Side-chain changes in a minibinder against an Asp23/Gls24 family protein

The starting design is a 71-residue minibinder that lays its first and third helices across a largely helical face of the target, an Asp23/Gls24 family envelope stress response protein from a Eubacteriaceae bacterium.

Target sequence, possibly a single domain: MYIDAESRYGLIKMSKRMIAKIAAFAAMDSYGLVGLAKKHCGLVELLKREQGSKGVRITQDGDGIIIDLFVIFEFGVKLQTVAENVVEKVRYNVELATDIKVKKINIYVESVRV

Starting binder: DEEESEEEVIELLKELFKLMKRRLSKLVDEEEAEKLVKALKKVAKEQKKPDDKALKKIFMMFIKALRKIQQ

Structure prediction before any mutation:
Amino acid sequence: MYIDAESRYGLIKMSKRMIAKIAAFAAMDSYGLVGLAKKHCGLVELLKREQGSKGVRITQDGDGIIIDLFVIFEFGVKLQTVAENVVEKVRYNVELATDIKVKKINIYVESVRV
Amino acid sequence: DEEESEEEVIELLKELFKLMKRRLSKLVDEEEAEKLVKALKKVAKEQKKPDDKALKKIFMMFIKALRKIQQ
Repeated sequence: MYIDAESRYGLIKMSKRMIAKIAAFAAMDSYGLVGLAKKHCGLVELLKREQGSKGVRITQDGDGIIIDLFVIFEFGVKLQTVAENVVEKVRYNVELATDIKVKKINIYVESVRV
Repeated sequence: DEEESEEEVIELLKELFKLMKRRLSKLVDEEEAEKLVKALKKVAKEQKKPDDKALKKIFMMFIKALRKIQQ
């Protein structure tokens, strides 16, 4: 599936799968994050095929995108601080690489790992 | 743990190179953009196989280049 987004230089067409991979690579560079959720239920596996990366969901919202991250955090970290760092890193790298506006990033904590 | 097939990674690499050319052409002249994309394509060919590690390596090199341009 593709995203049609408007940048300041014109219309951008890019696959959700590519954007999701970029977001996943950026997220995994954060301290305290063990990984992105691989399996949660059968519904998650179906959405993965359409969106191209596990644990990341991309939705077009007007001229930009919304990114949902389904994350696994390390036990003992301050979840709010780690989540804020993940959001900042993902927004920065996605906007830098794609020139697509990231309107919102939602963090869903799937588990905390020891 | 499911990984992308080699065909899927090759398609993602093609998309990434198109993205890189478009982004770089807005930030540097066409000759410099082509030179950088060509260098990264060579790095991609040097990988043992088209997997997520290769894709991530190319992406991280692209990000590093963008950070330097924006400094």

Binder helix 1 runs past target Met18, helix 3 covers target Phe25, Leu96 and Ala97, and the acidic N-terminal loop reaches target lysines. All structures and binding effects are computed rather than measured, and they could be mistaken. Residues belong to the binder unless marked as the target's.

In trial 1, think of L55Y+F62L as a large predicted downgrade to binding. Leu55 originally rests against target Lys21 and Phe25, and Phe62 against target Ala97. The variant has no reliable pose, so crowding by Tyr55 is only a guess.

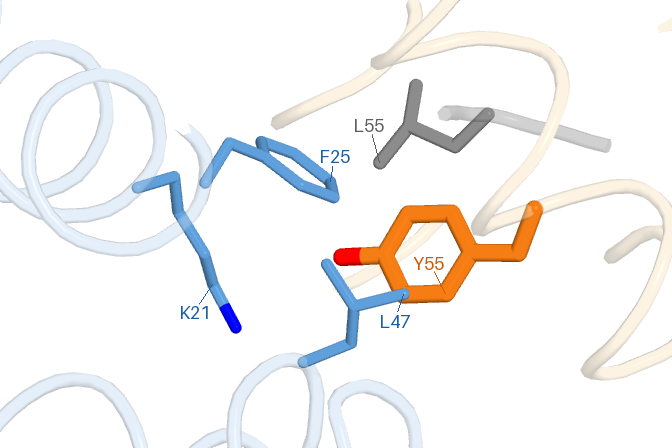
L55Y beside target Lys21, Phe25 and Leu47, with the old side chain gray, the new one orange and target residues blue. Only one of the repeated predictions is pictured each time, with dashes for its possible hydrogen bonds; the text goes by what most predictions agree on, which may be fewer bonds.

After R23L+F62K, trial 2 is expected to show a large loss in affinity relative to the starting design. Leucine cannot make Arg23's hydrogen bond to the target Leu96 backbone, and lysine brings charge to Phe62's nonpolar contact. Either could matter, but the new contacts are uncertain.

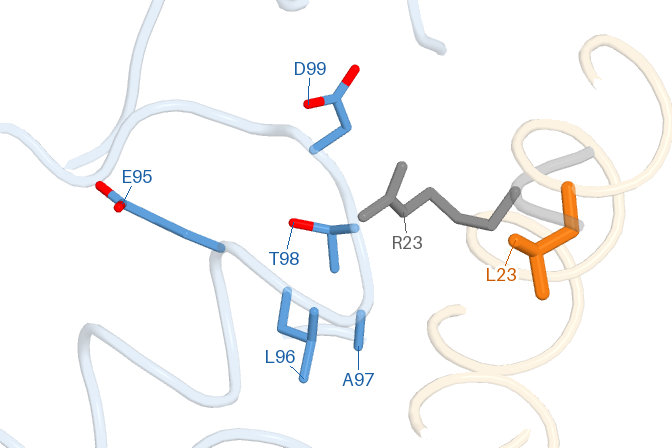
R23L overlaid on the earlier pose, near target Leu96, Ala97 and Asp99.

The model for trial 3 suggests that L12Y+E15Y+K26S+M60Y greatly loosens binding. The original residues touch target Met18, Ser15, Tyr9 and Phe25, respectively. The added rings may be hard to accommodate, though the variant cannot be placed with confidence.

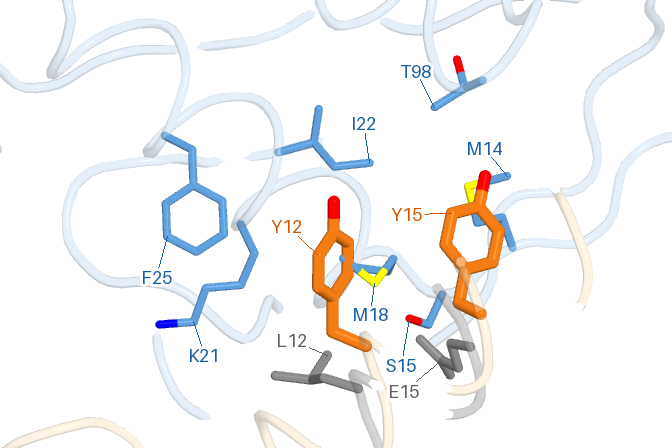
E15Y and L12Y overlaid on the earlier pose, near target Ser15, Met18 and Lys21.

In trial 4, R23P+K26A+L55I+I63V amounts to a large predicted downgrade. Proline removes Arg23's hydrogen bond and may distort helix 1, while the other changes trim or reshape contacts with target Tyr9, Phe25 and Leu96. No dependable pose emerges to separate these effects.

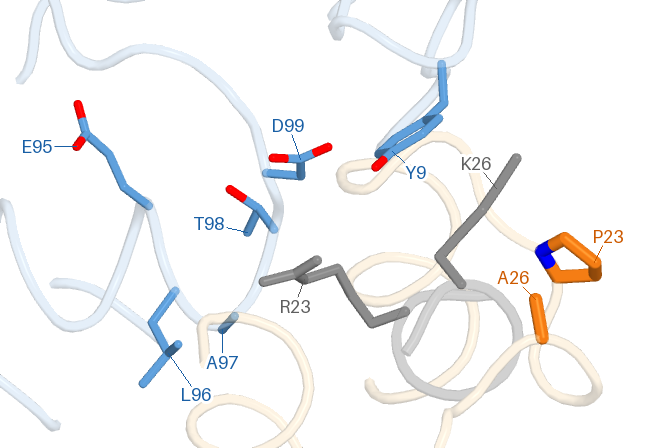
R23P and K26A overlaid on the earlier pose, near target Tyr9, Leu96 and Asp99.

After L12R+F62M, trial 5 shows a predicted loss in affinity. Arg12 keeps leucine's contacts with target Arg17, Met18 and Lys21, but its positive charge may be repelled by that arginine. Met62 still touches target Ala97, while Phe59 no longer does.

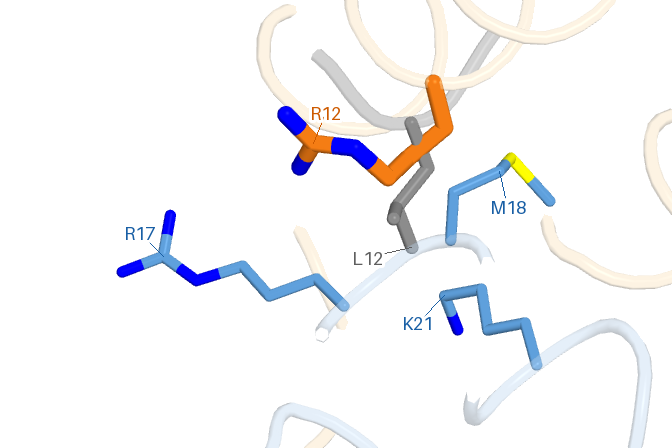
L12R beside target Arg17, Met18 and Lys21.

The model for trial 6 suggests that E15R+K26N loosens binding sharply. The changes replace Glu15, which hydrogen-bonds to target Ser15, and Lys26, which lies against target Tyr9. The pose is unresolved, but arginine may be unwelcome near the target's basic residues.

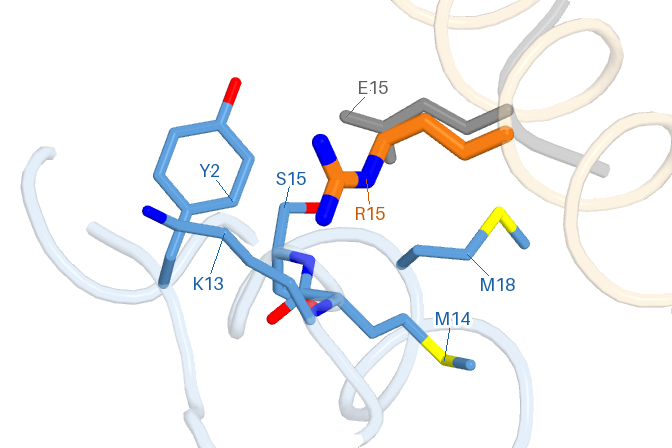
E15R overlaid on the earlier pose, near target Lys13, Ser15 and Met18.

In trial 7, think of L12I+R23A as a large computed downgrade. Ile12 retains target Arg17 and Met18 but misses target Lys21, and Ala23 gives up all of arginine's contacts. Leu19 gains contact with target Met18, apparently too little to compensate.

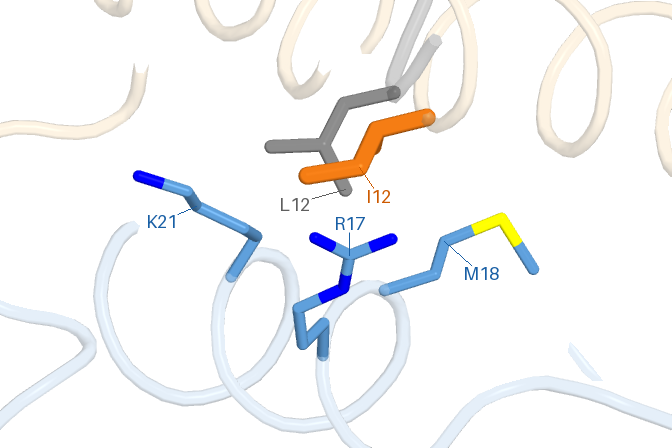
L12I beside target Arg17, Met18 and Lys21.

After K53R+F62Y, trial 8 shows a predicted gain in affinity. Tyr62 keeps the ring against target Ala97 and adds a hydrogen bond to its backbone, although Arg23 loses touch with that alanine. Position 53 makes no lasting target contact before or after, so the hydroxyl is the likelier cause, though it is not tested alone. Both changes carry forward.

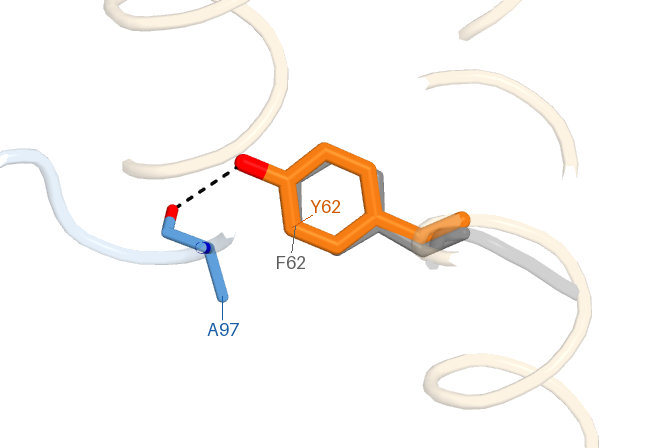
F62Y beside target Ala97.

The model for trial 9 suggests that R23D+K56L greatly loosens binding versus the best design so far. In that design, Arg23 also forms a salt bridge with target Asp99, which aspartate would be expected to repel, and Lys56 lies against target Phe25. The variant's own placement is uncertain.

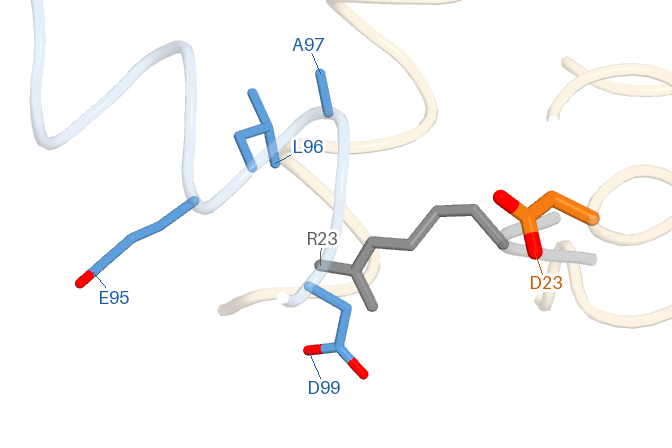
R23D overlaid on the earlier pose, near target Leu96 and Asp99.

In trial 10, L12A+E15Y+K26Y+D52M is a large predicted downgrade. No trustworthy pose results. Plausible costs include less nonpolar surface against target Met18, disturbed hydrogen bonding to target Ser15, and removal of Asp52's salt bridge with target Lys21.

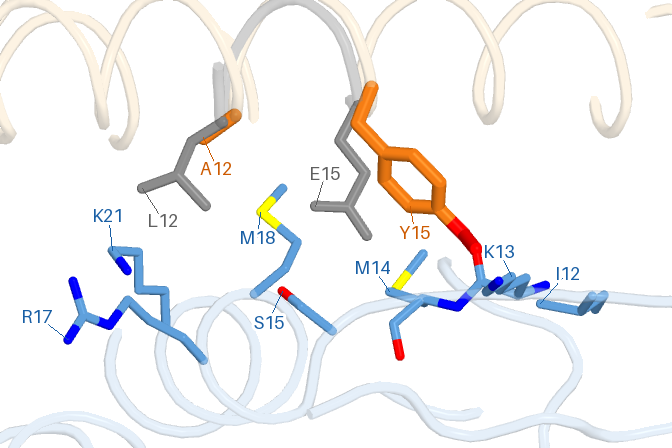
E15Y and L12A near target Ser15, Arg17, Met18 and Lys21.

After L19F+R22A+D52N+F59Y, trial 11 is expected to lose affinity. Phe19 reaches target Ile12, which Arg22 only grazed and Ala22 leaves, but positions 19 and 59 both lose target Ala97. Asn52 reduces the salt bridge with target Lys21 to a hydrogen bond, and Met60 leaves target Phe25. New contacts elsewhere, including Glu2 with target Lys38, seem not to offset these losses.

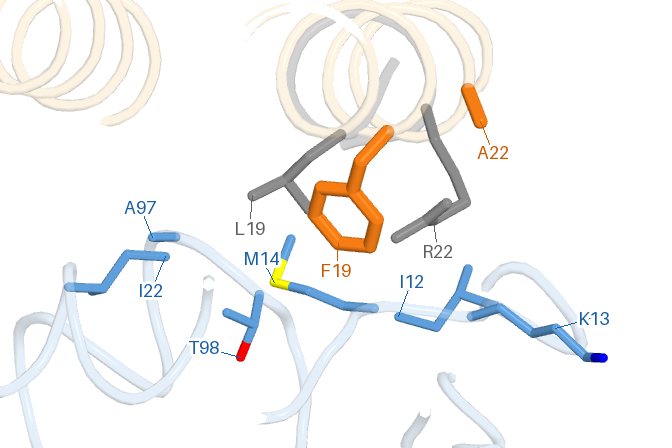
L19F and R22A near target Ile12, Met14, Ala97 and Thr98.

The model for trial 12 suggests that E2D+E4D+K26Q+A39K tightens binding. Asp2 forms a salt bridge with target Lys38, and its backbone hydrogen bond moves from target Lys54 to Gln51. Asp4 pairs with target Arg17 as well as Lys21. Gln26 keeps the contact with target Tyr9, and position 39 in helix 2 stays off the interface. Elsewhere, Glu8 meets target Arg17 and Arg67 hydrogen-bonds to target Asn93. The shorter acids may fit the basic patch better, but no change is isolated. All four carry forward.

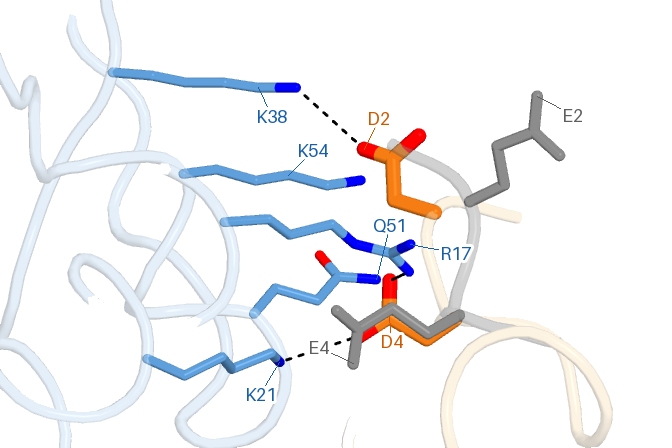
E2D and E4D among target Arg17, Lys21, Lys38, Gln51 and Lys54.

In trial 13, think of E3D+K56E+Y62I+I63K as a large predicted downgrade from the best design so far. Asp3 gains a hydrogen bond to target Gln51, and Glu56 pairs with target Arg49 in place of Asp29. However, Ile62 loses target Ala97 entirely, as does Phe59, and Lys63 abandons target Leu96 and Ala97 for Asn93. Arg23's salt bridge also disappears. Weaker coverage around target Ala97 probably outweighs the polar gains.

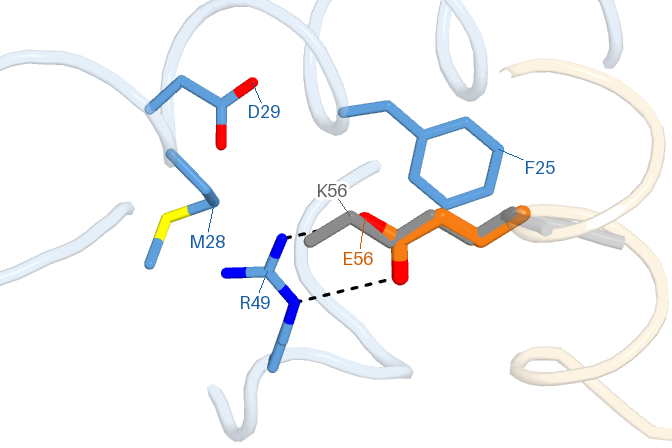
K56E near target Phe25, Asp29 and Arg49.

After L16E+L19I, trial 14 shows a computed loss in affinity. Glu16 stays against target Met18 and pairs with target Arg17, while Ile19 trades target Thr98 for Ser15 and Met18. The binder shifts, and Asp4's salt bridges and Glu8's contact with target Arg17 vanish, which may cost more than the new pair provides.

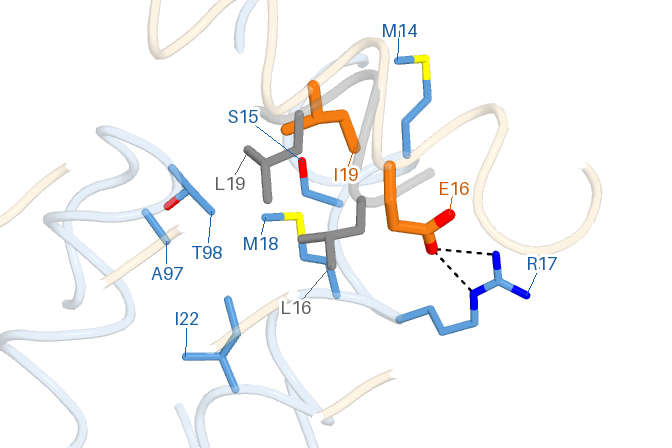
L19I and L16E near target Met14, Arg17, Met18 and Thr98.

The model for trial 15 suggests that D52T+K56R leaves binding about the same. Thr52 still touches target Phe25 and Glu50 without bridging to Lys21, so that salt bridge appears dispensable here. Arg56 reproduces lysine's contacts, including attraction to target Asp29 and proximity to the positive target Arg49. Neither change is kept.

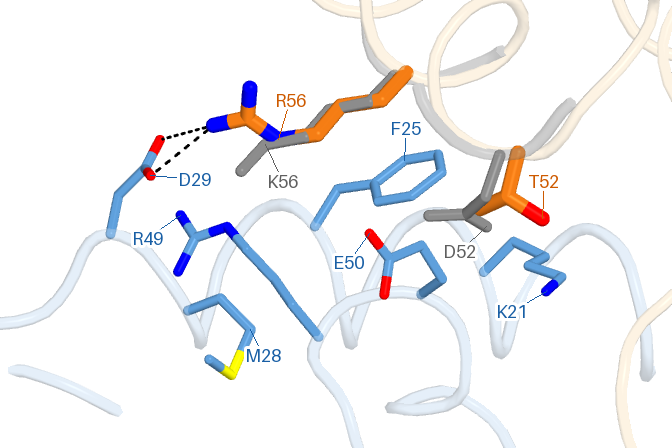
D52T and K56R near target Lys21, Phe25, Asp29 and Arg49.

In trial 16, think of E3G+I63M as neutral for predicted binding. Position 3 only brushes target Gln51 either way. Met63 preserves the nonpolar contact with target Leu96 and Ala97 and reaches target Asn93, while Arg67 loses its hydrogen bond there. Neither change is kept.

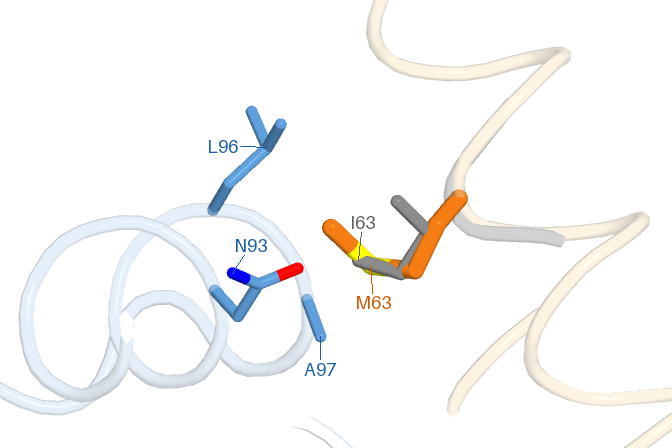
I63M beside target Asn93, Leu96 and Ala97.

The best design overall comes from trial 12 and carries E2D+E4D+K26Q+A39K+K53R+F62Y. Its modeled interface is confident, and it is predicted to bind better than the start.

Final binder: DDEDSEEEVIELLKELFKLMKRRLSQLVDEEEAEKLVKKLKKVAKEQKKPDDRALKKIFMMYIKALRKIQQ

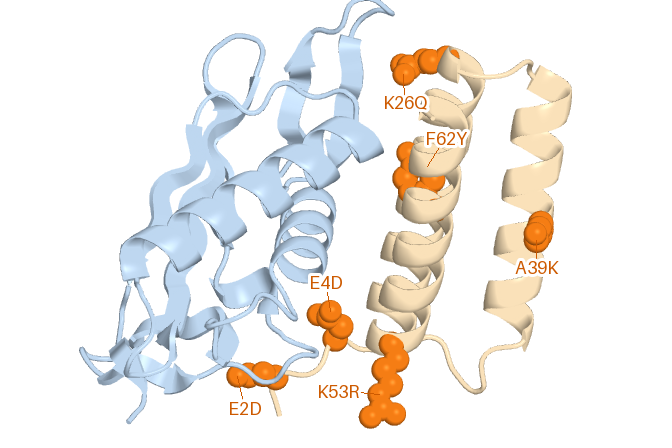
The final complex, with the target pale blue, the binder pale orange and side chains that differ from the start as orange spheres.

The predictions favor a nonpolar center, with Leu12, Leu16 and Leu19 against target Met14 and Met18, and Leu55, Phe59 and Met60 around target Phe25. Near target Leu96 and Ala97, they favor tyrosine at 62, isoleucine or methionine at 63, and Arg23, which bonds to the target backbone and pairs with target Asp99. Around this center, they favor aspartates at 2 and 4 facing target Arg17, Lys21 and Lys38, and Glu15 beside target Ser15. Positions 3 and 52 appear more tolerant, and 56 accepts lysine or arginine.

The predictions disfavor replacing Arg23 or Glu15, placing positive charge at 12, and exchanging the ring at 62 for a nonaromatic side chain. They also caution against adding a salt bridge at the expense of existing contacts. Because every trial combines changes, these preferences for individual positions remain inferences.